Tuning a nanobody against a bacterial winged helix-turn-helix regulator

The target, a bacterial winged helix-turn-helix transcriptional regulator: MFGENGEKNQSDAKRASRILECLSSPIRLLIVCSLIDGAKNVSAFTSKIGTTKGNISQHLRILEDNGILESEKKGNKVFYSIKNKKIIKLIKEVKKVCQKEKL

The starting nanobody: QVQLVESGGGLVRPGGSLRLSCAASGSNPTFFGMGWYRQAPGKQRELVARIVGGSSINYADSVKGRFTISRDNAKNAVYLQMNSLKPEDTAVYYCNAYTWFSFFSDYWGQGTQVTVSS

The two are predicted to dock like this:
Amino acid sequence: MFGENGEKNQSDAKRASRILECLSSPIRLLIVCSLIDGAKNVSAFTSKIGTTKGNISQHLRILEDNGILESEKKGNKVFYSIKNKKIIKLIKEVKKVCQKEKL
Amino acid sequence: QVQLVESGGGLVRPGGSLRLSCAASGSNPTFFGMGWYRQAPGKQRELVARIVGGSSINYADSVKGRFTISRDNAKNAVYLQMNSLKPEDTAVYYCNAYTWFSFFSDYWGQGTQVTVSS
Repeated sequence: MFGENGEKNQSDAKRASRILECLSSPIRLLIVCSLIDGAKNVSAFTSKIGTTKGNISQHLRILEDNGILESEKKGNKVFYSIKNKKIIKLIKEVKKVCQKEKL
Repeated sequence: QVQLVESGGGLVRPGGSLRLSCAASGSNPTFFGMGWYRQAPGKQRELVARIVGGSSINYADSVKGRFTISRDNAKNAVYLQMNSLKPEDTAVYYCNAYTWFSFFSDYWGQGTQVTVSS
């Protein structure tokens, strides 16, 4: 089972695991959900999530470093957006799972 | 279904006070955040006050020091004490609530009119 194809399968599993770990934080999940409708700067998250700008910035860095978000500087502000649009589909499916009350 | 029901609006003279209440009815979750928005004629709806997690509070600059938000987690209710009311506070006030599981699906009340007039 493990050879060249086995190493590729393990690498794919590691990438998938890293994505899931990034999305396992409630704060990071809310950040990604808030960006589905467009790019936003840090201040857009602080009020609704109820945490500090510094804490939000740390989570944004984690999301960007792992390829989930990307950023663009516009004037004195940095705007974040979802880099991999397939993440939007994933989040929508997670929402469907959470909305079911059959468990 | 979650239904938010506002009460406490009305007509008041400048300098007066009102207390808005909003409670969830029906089968509903514990909300992560609850708050108040307002919309004056011809203007965009704006955040007035929000309380998240029970202790994180945010106010619009125009109401700081005059309005106080509070919540009762046991009743799943949120309140807005509005003091030193000004004519520019005239608007429809909307209750808002959200959970971890309502991604982009905030819950809204139908609104209550607040009119501050001589």

The site is mostly helical, with hydrophobic residues such as L29, L30, C33 and I49 alongside the lysines K48 and K95. The nanobody, numbered sequentially along its chain, reaches it through F32 in CDR1, R50, V52 and S56 in CDR2, and a stretch of CDR3 from Y98 to D106. All structures and binding effects here are computed, not measured. Every mutation is in the binder, and each variant is compared with its parent, the best design up to that point.

The first variant combines F101Y and F103P in CDR3. F101 only grazes the target's K95 and C98, while F103 packs against L29, C33 and K95. Scored against the target, the pair gives a predicted gain in affinity and becomes the parent. The pose shifts: Y101 rests on K95, and P103 lies against L30, C33 and S34, its backbone hydrogen bonding to K48. The binder's W100 trades P26 for L29 and C33. The compact proline may let the loop reseat, but neither mutation can be credited alone.

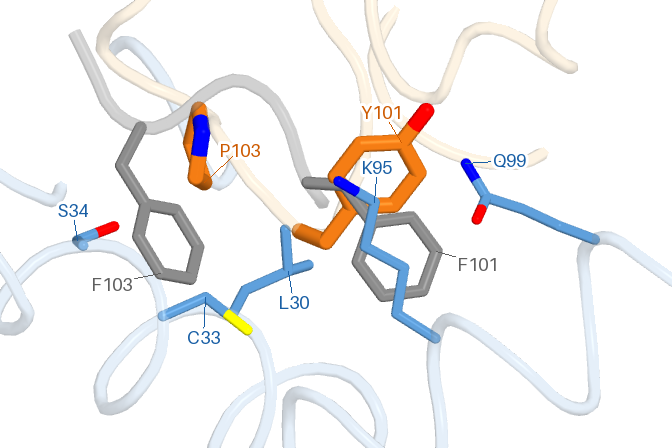
F101Y and F103P near target L30, C33, S34 and K95, with the old binder laid onto the new pose, old side chains gray, new ones orange and target residues blue. Dashes in these pictures mark polar contacts in a single prediction; only those that persist from model to model count as bonds in the text.

Next is F104L, at a CDR3 residue that now touches the target's S34, K40, A44 and K48. As far as predicted binding goes, it is beneficial, and it is carried forward. L104 keeps S34 and K40 and reaches F45, although the binder's R50 and S56 lose hydrogen bonds to S47 and G50. A branched aliphatic side chain probably fits here better than a flat ring.

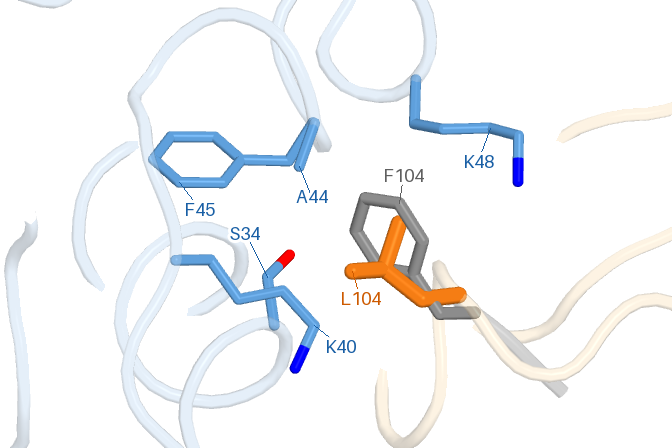
F104L among target S34, K40, A44, F45 and K48.

P103T replaces the proline lying against the target's L30, C33 and S34. With it, the binder ranks far below the parent in predicted binding. No reliable pose emerges. Threonine is more polar and frees the backbone, so proline's fixed shape may be what holds the loop in place.

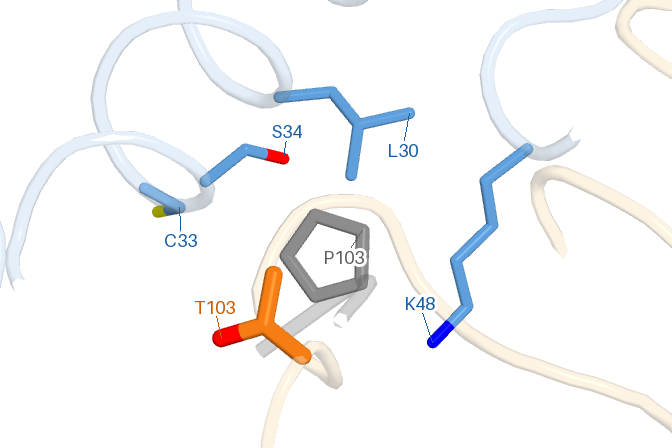
P103T with target L30, C33, S34 and K48.

S56N and Y101P come together, changing a serine that brushes the target's G50 and the tyrosine on K95. Carrying both, the nanobody is expected to bind much more weakly than the parent. The model cannot place it with confidence. Proline removes the aromatic ring and constrains the backbone, a plausible cause, though S56N may contribute.

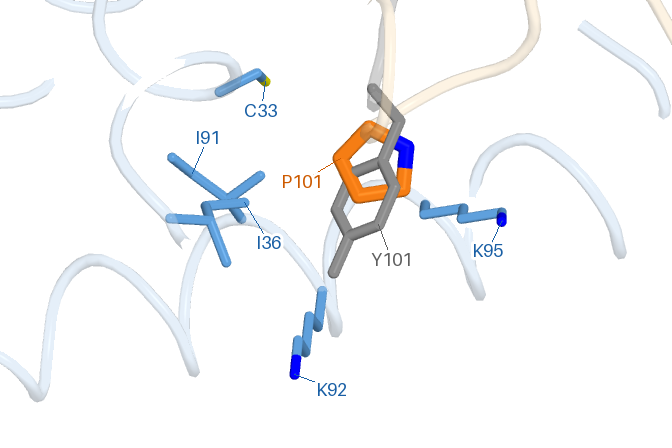
Y101P near target C33, I91 and K95.

Y101I puts a branched hydrocarbon in place of that same ring on K95. The computed result is far weaker binding. I101 still touches K95 and adds the target's I91, so the contacts alone do not explain the drop.

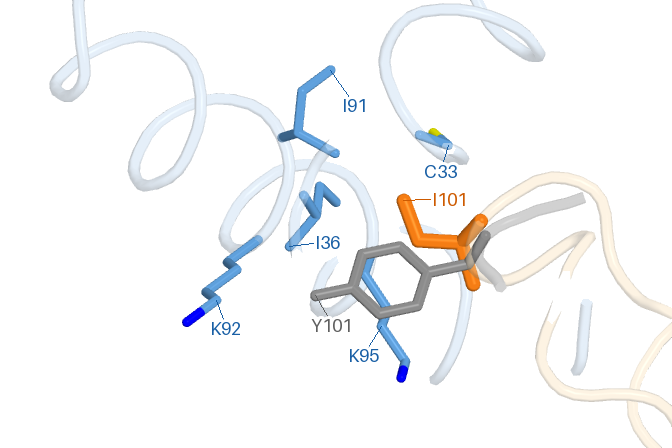
Y101I near target C33, I91 and K95.

Y101L offers the target's K95 a differently branched side chain in place of tyrosine. The predicted change in binding is a large decrease. This time the pose is uncertain. Taken with isoleucine, this suggests that hydrophobicity is not enough, and that a flat ring suits the lysine's long side chain.

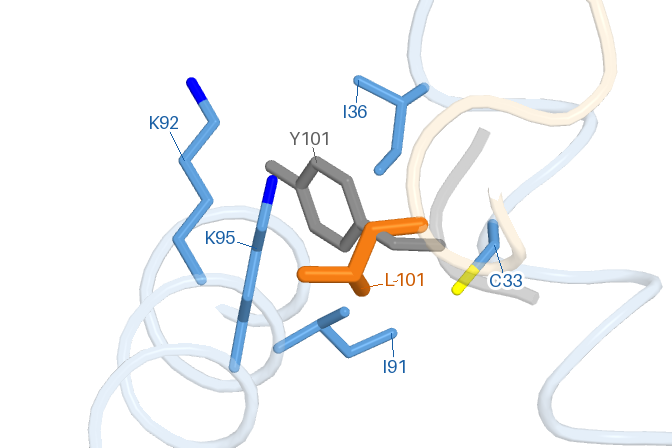
Y101L near target C33, I91 and K95.

Y98V shortens a CDR3 tyrosine that packs against the target's K48 and hydrogen bonds to its backbone. Scored against the target, it shows a large predicted loss in affinity. There is no dependable pose, but valine's side chain cannot hydrogen bond and is probably too short to cover the lysine.

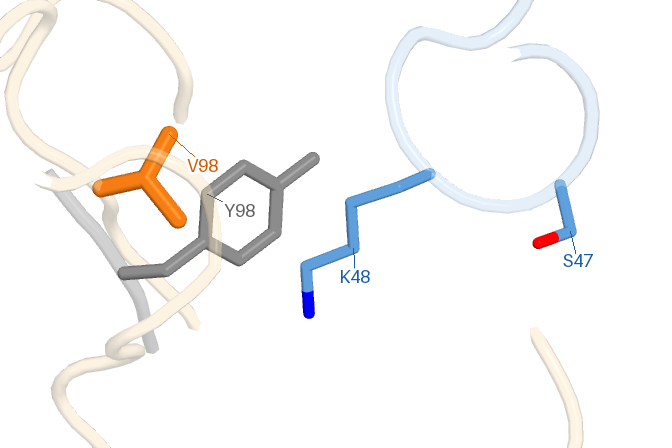
Y98V beside target S47 and K48.

The next variant pairs Y98V, which removes the ring on the target's K48, with T30S, at a CDR1 residue lacking any steady contact. For modelled binding, the combination is strongly detrimental. The pose is again unresolved. Y98V alone does as much, so little can be learned about T30S beyond its failure to compensate.

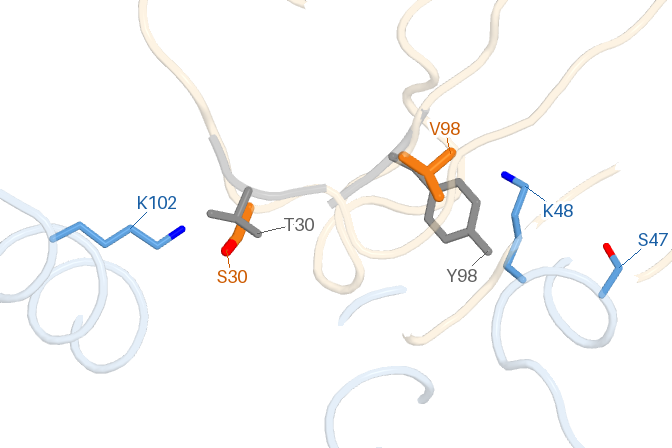
Y98V and T30S with target S47, K48 and K102, the variant laid onto the parent's pose.

W100D exchanges the tryptophan on the target's L29, C33 and K95 for a small acid. In predicted binding, this variant falls far below the parent. It yields no trustworthy pose. Aspartate might in principle pair with K95, but stripping a broad ring from a largely hydrophobic patch likely costs much more.

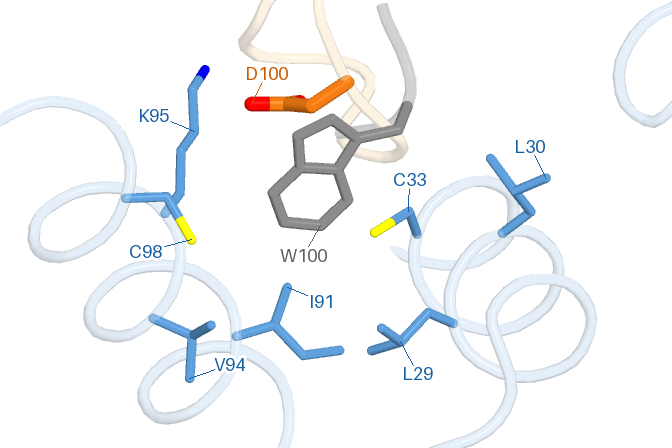
W100D facing target L29, L30, C33, I91 and K95.

S56V and D106Y alter the serine at the edge of the target's G50 and the aspartate that forms a salt bridge with K48. Carrying them, the nanobody is predicted to be a much weaker binder than the parent. No convincing pose is found. Losing the charge pair is the likelier cause, but the two mutations are not separated.

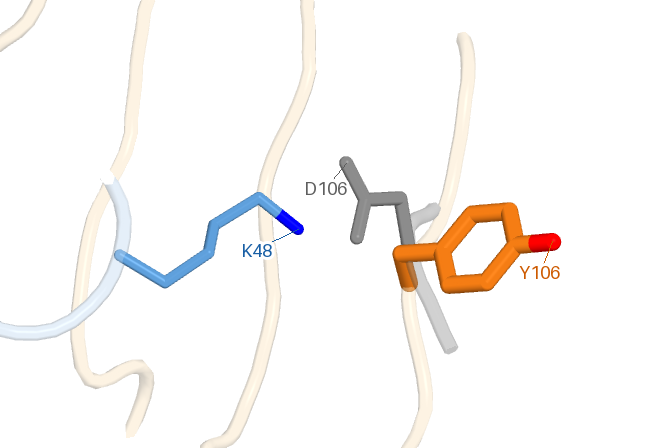
D106Y by target K48, the variant laid onto the parent's pose.

F32Y and P103Q change the CDR1 ring now on the target's L30 and the proline on L30, C33 and S34. The computation gives far weaker binding. Y32 keeps L30 and hydrogen bonds to the backbone of I49. However, Q103 loses L30 and the backbone bond to K48, and the binder's L104 comes away from S34, K40 and F45. As with threonine, removing proline may unsettle the loop, though the effect of F32Y alone is unknown.

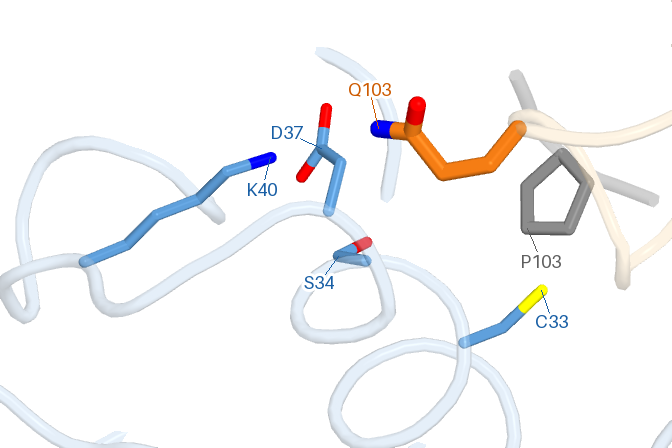
P103Q near target C33, S34, D37 and K40, the old binder laid onto the new pose.

T30G removes a CDR1 side chain that has no lasting hold on the target. Predicted binding is about unchanged, and the parent stays. Glycine makes no steady contact either, which fits a position outside the working interface.

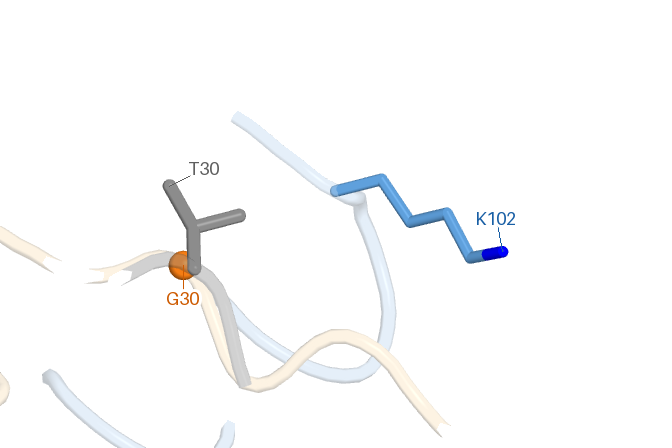
T30G with target K102.

S102R lengthens a CDR3 residue that also has no regular partner on the target. Scored against the target, it brings a predicted gain in affinity and becomes the parent. R102 packs against I36 and forms a salt bridge with D37. Elsewhere, the binder's R50 regains its hydrogen bond to S47, while P103 slips off L30. Arginine's reach and positive charge probably recruit an acid that serine left unused.

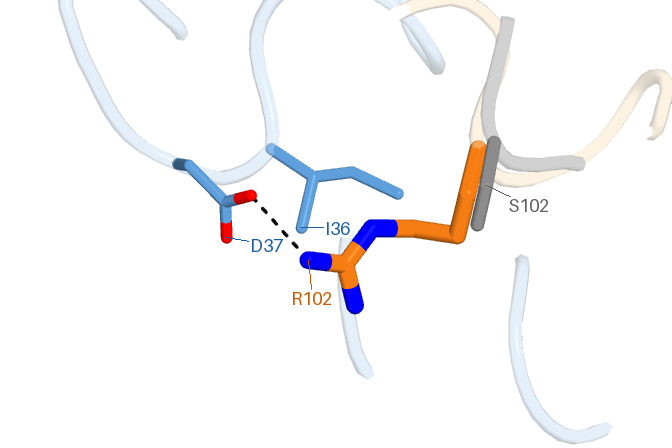
S102R beside target I36 and D37.

Y98W enlarges the ring that packs on the target's K48 and bonds to its backbone. For predicted binding it is detrimental, and the parent stays. W98 still covers K48, but the hydrogen bond is gone. The binder's R50 also leaves K48, and V52 leaves I49. The bulkier ring may be sitting at an angle that denies it the bond.

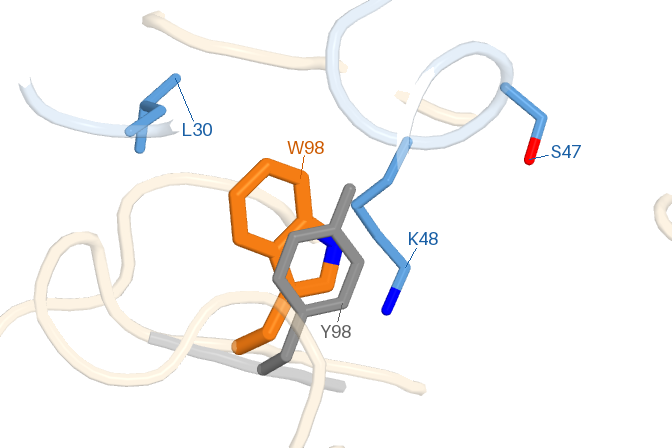
Y98W with target L30, S47 and K48.

F32W and Y98W together enlarge the rings on the target's L30 and K48. With both, the binder ranks above the parent in predicted binding and replaces it. W32 spans P26 and L30 and hydrogen bonds to the backbone of I49. W98 now makes the backbone bond to K48, and the binder's W100 and P103 both pick up L30, although R50 lets go of S47 and K48. Since Y98W alone scores worse, F32W makes the difference, perhaps by seating the binder so that W98 can bond. Whether it would help alongside Y98 is untested.

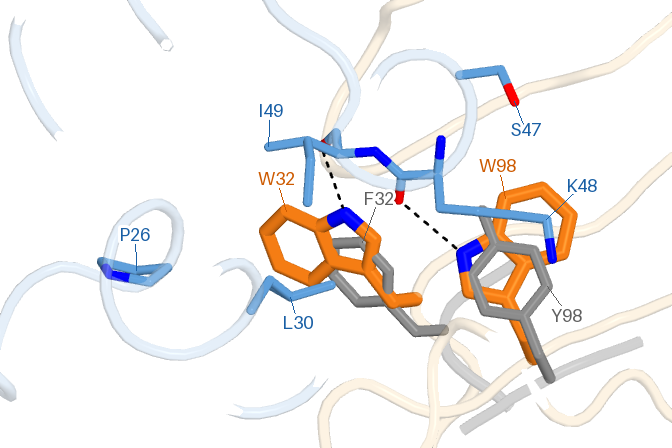
F32W and Y98W with target P26, L30, S47, K48 and I49.

Y101R replaces the tyrosine resting on the target's K95 with a long, basic side chain. Carrying it, the nanobody is expected to bind far more weakly than the parent. Its placement is uncertain. Arginine gives up the ring, as the other replacements for this tyrosine do, and may also repel the lysine.

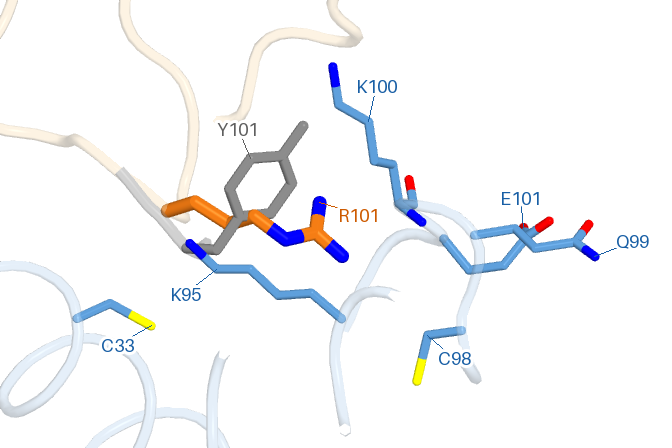
Y101R near target C33, K95, C98 and Q99.

The best design carries F32W, Y98W, F101Y, S102R, F103P and F104L. It has a confidently modelled interface and is predicted to bind far better than the starting nanobody.

Its sequence is: QVQLVESGGGLVRPGGSLRLSCAASGSNPTFWGMGWYRQAPGKQRELVARIVGGSSINYADSVKGRFTISRDNAKNAVYLQMNSLKPEDTAVYYCNAWTWYRPLSDYWGQGTQVTVSS

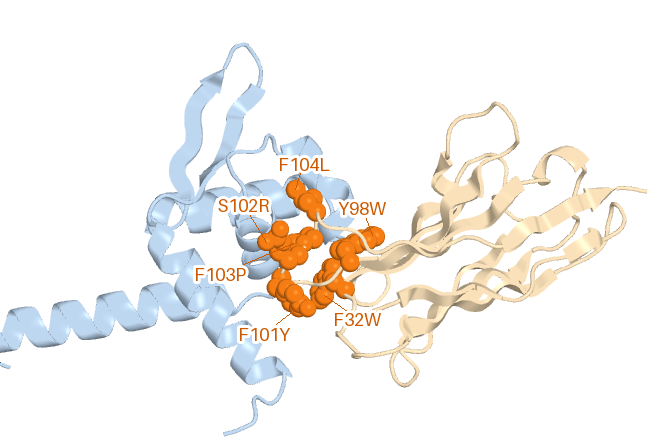
The final complex, with the target pale blue, the binder pale orange and the side chains that differ from the start as orange spheres.

The predictions favor large aromatics over the target's hydrophobic patch, with the binder's W100 on L29, L30, C33, I91 and K95, and W32 on P26 and L30. They favor tyrosine at binder position 101 against K95, proline at 103 against L30, C33 and S34, and leucine at 104 toward F45. The target's K48 is best served by aspartate at 106 and a hydrogen-bonding aromatic at 98, either tyrosine or, in the company of W32, tryptophan. Arginine at 102 supplies a partner for the target's D37, while position 30 appears to matter little.

The predictions disfavor a small acid at 100, valine at 98, and aliphatic or basic side chains at 101. They also argue against giving up P103 or D106, though the evidence for D106 comes only from a double mutation.